The target was the ribonuclease P protein component.

Target sequence: MAGPGEGNPSRPRRKRRRLSRSGEFDKVYREGKSHASRHLVVYSFPRTGDGEEPRLGISVGRKVGGAVDRNRVKRLLREAFWATVGELPTGYDFVIVARPAAGALAAEEGERGIATALAEVLEGAGLAGGAPS

Starting nanobody, numbered sequentially along the chain: EVQLVESGGGLVQPGGSLRLSCVGSGRDFFYYYMGWYRQAPGQEPEFLARISLAGRTNYADSVKGRFTISRDLAKSTVYLQMDYLKPEDTAVYYCNALLRGRGLEAWGQGTQVTVSS

This is the structural model for those sequences.
Amino acid sequence: MAGPGEGNPSRPRRKRRRLSRSGEFDKVYREGKSHASRHLVVYSFPRTGDGEEPRLGISVGRKVGGAVDRNRVKRLLREAFWATVGELPTGYDFVIVARPAAGALAAEEGERGIATALAEVLEGAGLAGGAPS
Amino acid sequence: EVQLVESGGGLVQPGGSLRLSCVGSGRDFFYYYMGWYRQAPGQEPEFLARISLAGRTNYADSVKGRFTISRDLAKSTVYLQMDYLKPEDTAVYYCNALLRGRGLEAWGQGTQVTVSS
Repeated sequence: MAGPGEGNPSRPRRKRRRLSRSGEFDKVYREGKSHASRHLVVYSFPRTGDGEEPRLGISVGRKVGGAVDRNRVKRLLREAFWATVGELPTGYDFVIVARPAAGALAAEEGERGIATALAEVLEGAGLAGGAPS
Repeated sequence: EVQLVESGGGLVQPGGSLRLSCVGSGRDFFYYYMGWYRQAPGQEPEFLARISLAGRTNYADSVKGRFTISRDLAKSTVYLQMDYLKPEDTAVYYCNALLRGRGLEAWGQGTQVTVSS
């Protein structure tokens, strides 16, 4: 469990907000944009109210593997998302759904494989990967 | 934090090729956008190429078609393949790592490339 990393305004804030209500997940699924890759699906939804902080939901179904495998995939996705959250638009809710292939990816390539898959789906969705100046 | 070491520079004839390497280290290295810049004496640094973790690349117009950036995540290494080199490519070449969301940037020490007959 990572505590809040208090930084100055020039550094990414360590705010790890999660979508924890089924209604919050449903809204992102129903009203958000989606993009699928081999291992992951990303849903994104711009909030209409205030609040710049991103929120993250992760769904890892039983087809991914047993409980240990599913928890590993979920942990790796959470770590990768928050490591790179500053590259994403503010004011959005995100749901990352692991497809069955993500289990094998995590087993074979670990953190690197999951992080690469997340970057691929986010870039494919147009949410990340813009050229820095 | 992240540390970068370039290699592969040297003297080459016009029309020749070189491949630069940049070995990175650090816990979060593979999350960084990796890039190459160059600087000739008395000039501003010039962006050349950048590659994301997912492999998306961007090139400056001045080198598009002649330079190719790539990365090997397992070896923590980024490459710049430079073909059809010209005297005006003479410069110190720098590897750059950037993680914009956290305000983190690292530079290598540079490697000299000299193109002359």

All structures and binding effects here are a prediction model's best guesses, not measurements.

The D28S/R100F mutant was predicted to bind far less avidly than the starting design, the initial baseline. The binder's Asp28 had no stable contact, but its Arg100, in CDR3, had formed a salt bridge with target Glu87 and rested against Pro132. Phenylalanine cannot pair with that charge, a possible reason why the mutant could not be placed reliably.

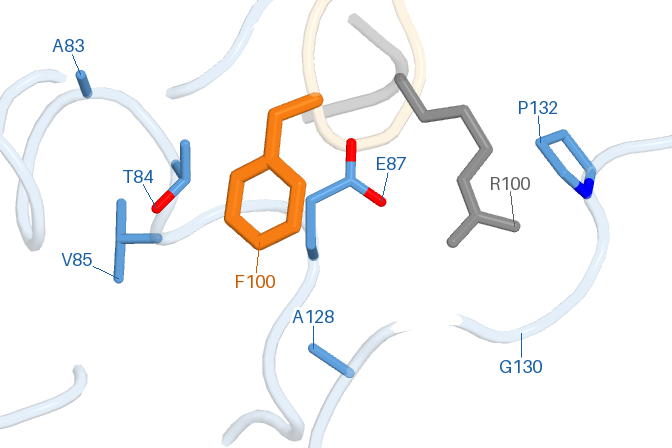
R100F overlaid on the baseline pose near target Glu87 and Pro132, with the old side chain gray, the new one orange and target residues blue. The close-ups each come from a single predicted structure, whose polar contacts are dashed; the text counts only contacts that most of the models share.

The Y31F/G101L mutant was expected to leave the binder much less able to bind. In CDR1, Tyr31 had lain against target Ala80, Ala83, Thr84 and Ala115, while the backbone of CDR3's Gly101 had hydrogen-bonded to target Glu87. No dependable complex emerged, and the lost hydroxyl could not be separated from the added bulk.

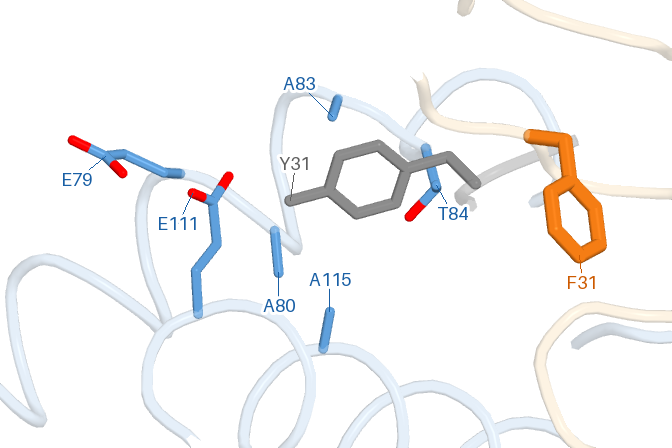
Y31F overlaid on the baseline pose near target Ala80, Ala83, Thr84 and Ala115.

In predicted binding, F30L/R100W was a large step backward. The binder lost both the Phe30 ring, which had covered target Glu111, Arg112 and Ala115, and the positive charge facing target Glu87. Either loss may have mattered, and the new pose was uncertain.

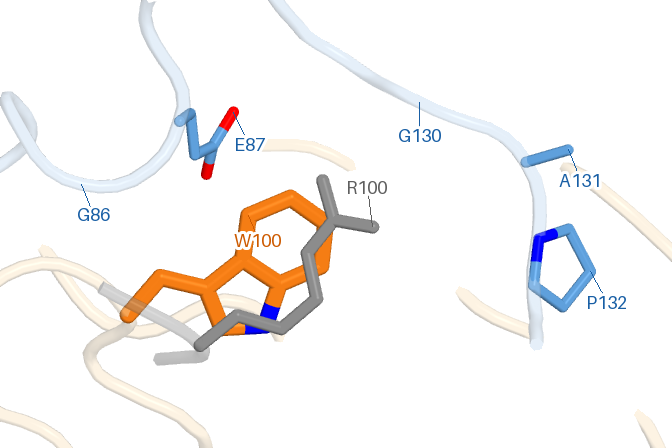
R100W near target Glu87, Gly130 and Pro132.

For R50Y/R56N, the model indicated improved binding, and this mutant became the baseline. In CDR2, Arg50 had held target Pro132; Tyr50 lay against Ala131 and Pro132 and hydrogen-bonded to the target backbone at Gly129 and Ala131. The binder's Arg56 had only grazed the target, whereas Asn56 hydrogen-bonded to its Glu123.

The pose shifted too. Binder Arg27 gained a salt bridge to target Glu111, and binder Tyr33 and the Leu53 backbone gained hydrogen bonds to target Glu87 and Glu123, respectively. These gains apparently outweighed the loss of some Leu53 packing and of Arg100's backbone bond to target Glu87.

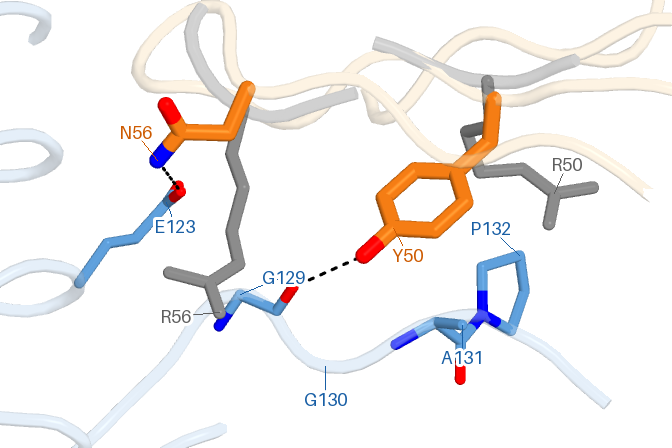
R50Y/R56N near target Glu123 and Gly129 through Pro132.

The L53V/R100H mutant was predicted to bind far less avidly than the new baseline. Binder Leu53 had touched target Ala119, and Arg100 had linked target Glu87 with the Gly130 backbone. Both replacements shortened the side chain, and histidine is mostly neutral, so reach or charge may have been lacking. The model found no convincing arrangement.

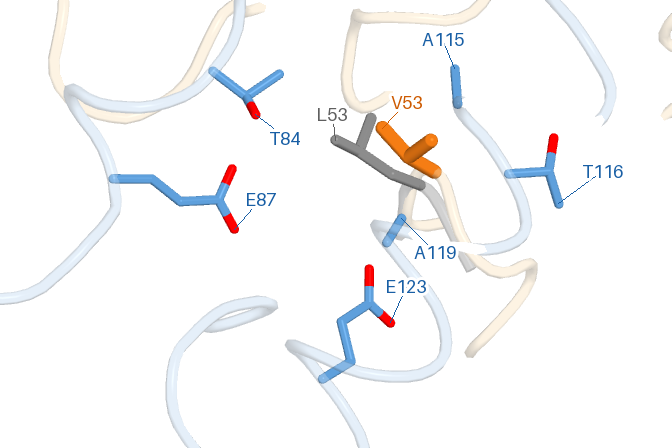
L53V near target Ala119 and Glu123.

L53Y/E105L was expected to make the binder much less able to bind. Its Glu105 had no lasting contact, while its Leu53 sat against the target helix bearing Ala119. An aromatic ring might have crowded that spot, though no trustworthy pose was available to show it.

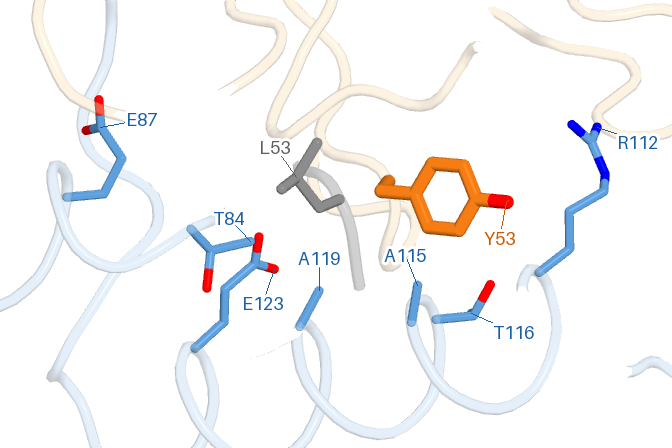
L53Y near target Ala115, Thr116, Ala119 and Glu123.

In modelled binding, Y50R/E105T was a step backward. The restored arginine did not keep Tyr50's hold on the target's C-terminal tail, and binder position 105 remained out of contact. As the pose moved, binder Leu53 regained packing, but the backbone bonds from Leu53 and Ala54 to target Glu123 disappeared, as did Arg27's salt bridge. This suggested that tyrosine had contributed to the earlier gain.

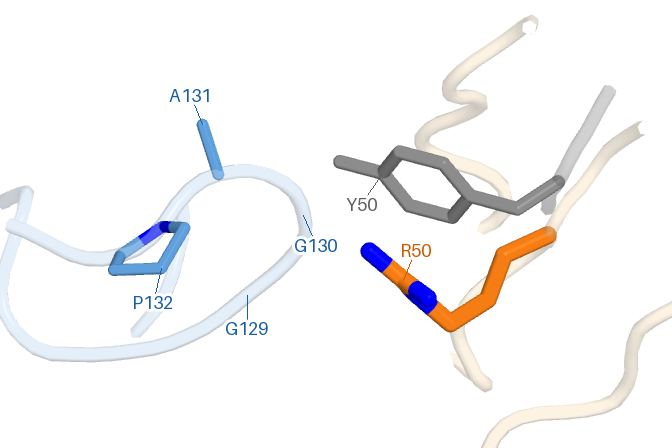
Y50R beside target Gly129 through Pro132.

For A54S/L104Y, the model indicated severely impaired binding. Binder Ala54 had nestled against target Ala119, Glu120 and Glu123, while binder Leu104 had no regular partner. A hydroxyl may have suited that snug site poorly, but the pose was unresolved and the tyrosine could also have been responsible.

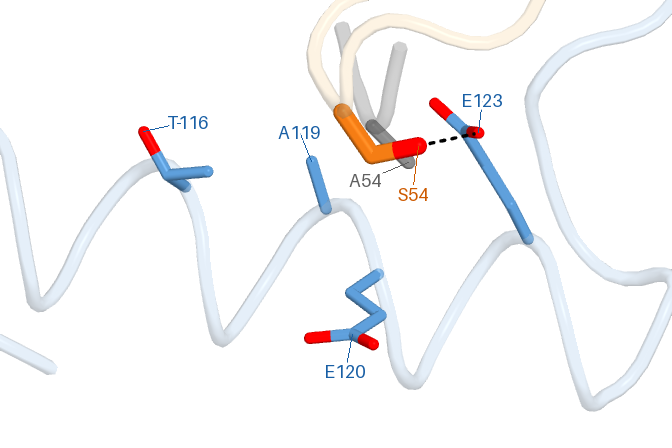
A54S near target Ala119, Glu120 and Glu123.

The N56D/R102L mutant was predicted to bind much less avidly than the baseline. Binder Asn56 had hydrogen-bonded to target Glu123, and Arg102 had merely brushed target Ala83. Aspartate exchanged a hydrogen-bond donor for a negative charge, making repulsion plausible, although the complex could not be modelled with confidence.

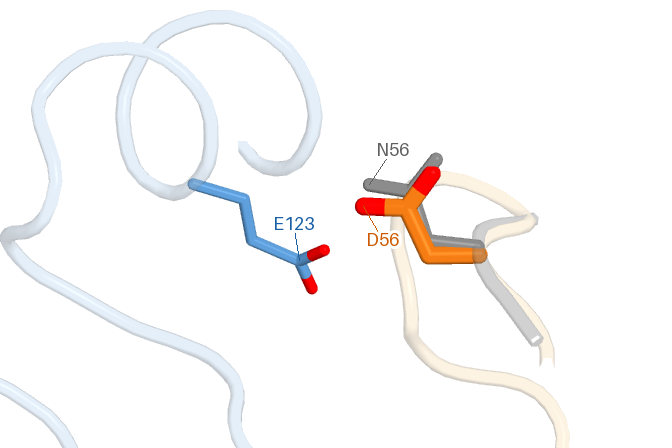
N56D beside target Glu123.

L53G/G101A was expected to leave the binder far less able to bind. Its Gly53 kept the backbone bond to target Glu123 but had no side chain to meet Ala119. Binder Ala101, like the glycine before it, only skimmed the target. Lost packing and altered loop flexibility were possible causes.

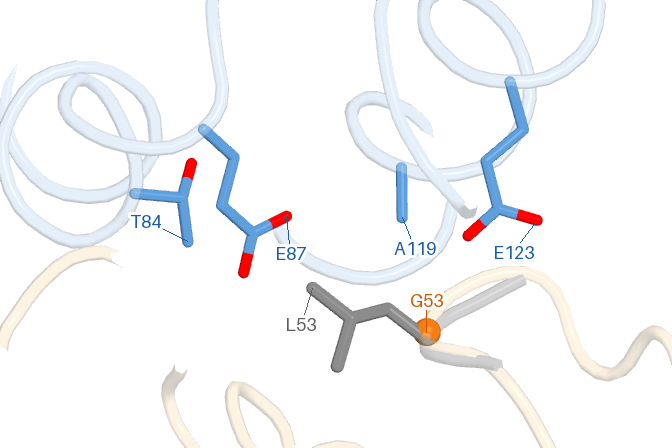
L53G near target Ala119 and Glu123.

In computed binding, L104Y/E105D was a step down from the baseline. Neither CDR3 position engaged the target consistently, before or after. Binder Leu53 gained contact with target Thr84, and Arg27 lost its salt bridge to target Glu111, so any effect seemed indirect.

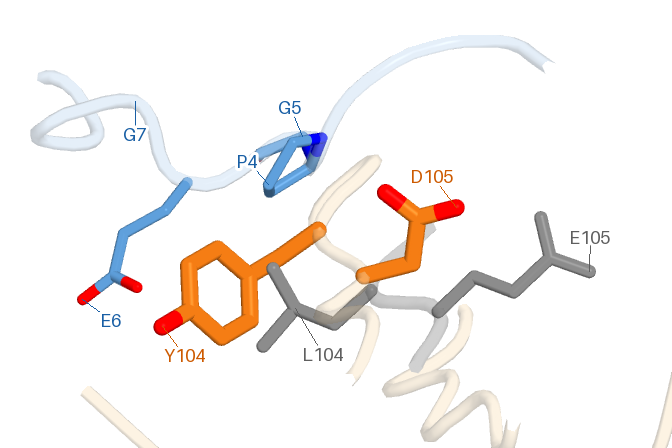
L104Y/E105D with target Pro4 through Gly7.

For N56E/R102L, the model gave greatly impaired binding. Glutamate, like aspartate, put an acid where binder Asn56 had bonded to target Glu123, and again no reliable pose resulted. Repulsion fitted both mutants, but both also carried R102L, which could equally have been the cause.

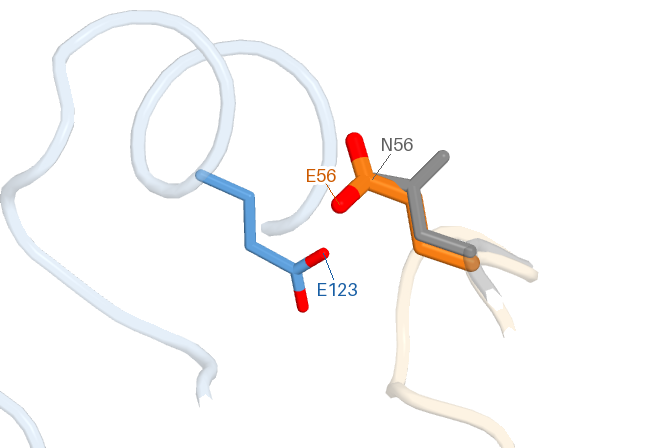
N56E beside target Glu123.

The Y50V/L104Y mutant was predicted to bind far less avidly. Binder Val50 still touched target Ala131 and Pro132 but lacked tyrosine's hydrogen bonds to the tail backbone. Binder Tyr104 made no persistent contact, and Arg100 gained packing against target Glu87. The missing bonds may have mattered, though L104Y had also appeared in other weakened mutants.

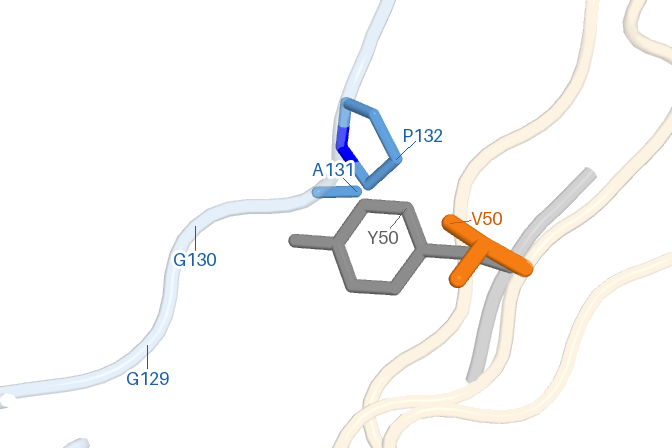
Y50V beside target Gly129 through Pro132.

Y50W/A54K was expected to leave the binder much less able to bind. Tryptophan removed the hydroxyl facing the target's tail, and lysine put a long chain where alanine had fitted closely. Crowding perhaps outweighed any attraction to target Glu120 and Glu123, but the new contacts could not be established.

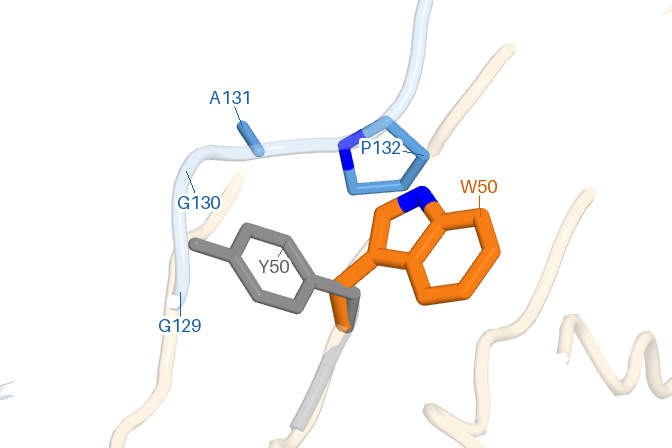
Y50W overlaid on the baseline pose beside target Gly129 through Pro132.

In predicted binding, F30L/Y50D was a step backward. Binder Leu30 preserved the contacts with target Glu111, Arg112 and Ala115, whereas Asp50 let go of the tail. The binder also lost Arg27's salt bridge and Tyr33's packing against target Gly129, although Leu53 regained target Ala115 and Thr116. Position 50 seemed the likelier cause.

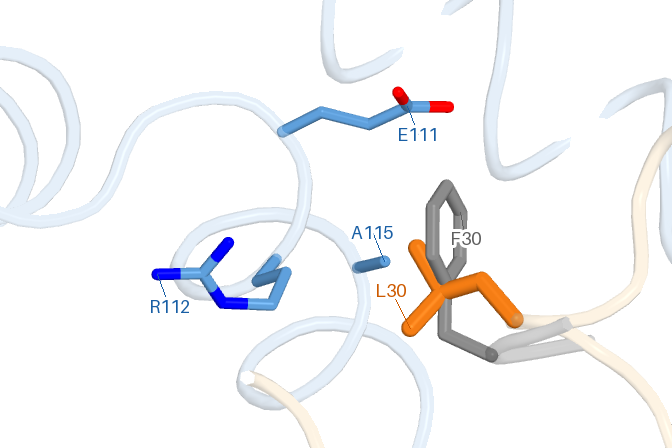
F30L near target Glu111, Arg112 and Ala115, with the old binder overlaid on the new pose.

For M34L/L98Q, the model indicated improved binding, and both replacements joined the baseline. Binder position 34 had no stable contact in either form, and Gln98, like Leu98, scarcely reached target Pro132. Framework Phe47 now leaned on that proline, perhaps through a subtle rearrangement, but the replaced residues' own contacts did not explain the gain.

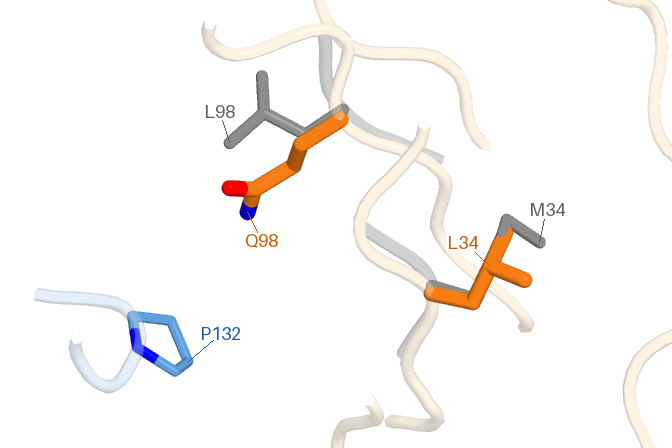
M34L/L98Q with target Pro132.

The F30M/R100Q mutant was predicted to bind far less avidly than this baseline. Binder Met30 kept target Glu111 and Arg112 but lost Ala115. Gln100 bonded through its own backbone to target Glu87, giving up arginine's bond to the Gly130 backbone, and binder Phe47 left target Pro132. The hold on both helix and tail appeared to loosen.

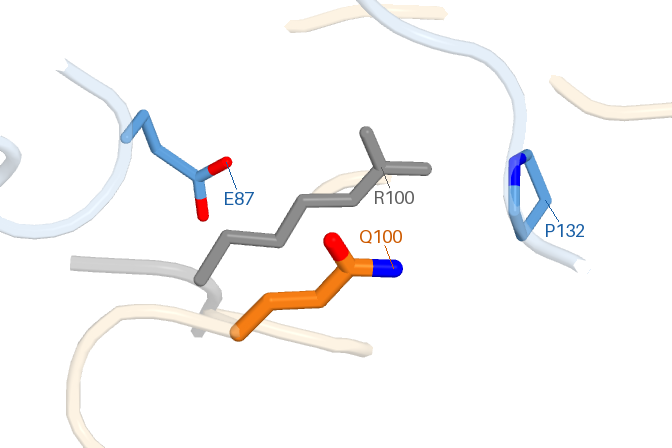
R100Q near target Glu87 and Pro132, with the old binder overlaid on the new pose.

L99R/G101N was expected to leave the binder better able to bind, and it was kept. Where Gly101 had hardly met the target, Asn101 hydrogen-bonded to the backbone of target Trp82, Ala83, Val85 and Gly86 and packed against Ala83 and Thr84. An amide suits the exposed backbone groups near a helix end. Binder Arg99, replacing a leucine with no steady partner, only grazed target Ala83, so asparagine was the likelier contributor, though it was never tested alone.

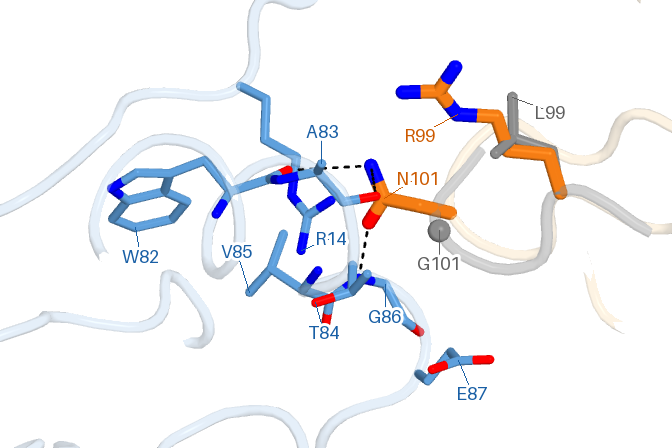
L99R/G101N near target Trp82 through Glu87.

The best design overall carried M34L/R50Y/R56N/L98Q/L99R/G101N. It had a confidently modelled interface and was predicted to bind far better than the start.

Final sequence: EVQLVESGGGLVQPGGSLRLSCVGSGRDFFYYYLGWYRQAPGQEPEFLAYISLAGNTNYADSVKGRFTISRDLAKSTVYLQMDYLKPEDTAVYYCNAQRRNRGLEAWGQGTQVTVSS

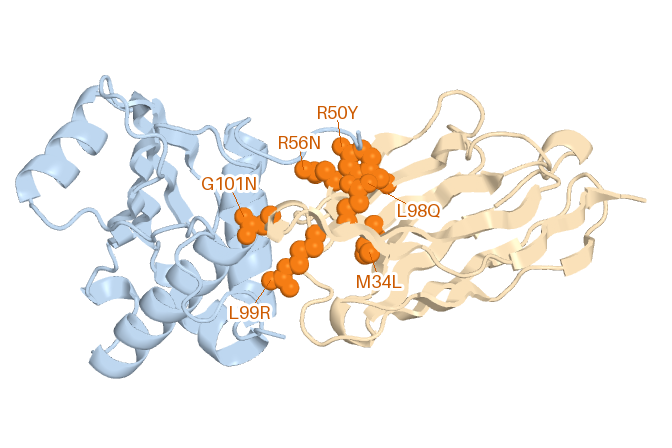
The final complex, with the target pale blue, the binder pale orange and the side chains changed from the start as orange spheres.

The predictions favored a binder that held both the target's helices and its tail. In CDR1, aromatic Phe30 and Tyr31 covered the helical surface around target Ala115, while Tyr33 linked target Glu87 and Gly129. In CDR2, tyrosine at 50 combined packing with hydrogen bonds to the tail, and Ser52, Asn56 and the backbones of Leu53 and the small Ala54 converged on target Glu123. In CDR3, the preference was for arginine at 100, beside target Glu87 and Gly130, and asparagine at 101 against the helix end. Binder Leu34, Gln98 and Arg99 accompanied gains without clear contact roles.

The predictions disfavored acids at binder position 56, resizing 53 or 54, and giving up Phe30, Tyr50 or Arg100. Because every mutant carried paired replacements, each of these single-position preferences remained an inference.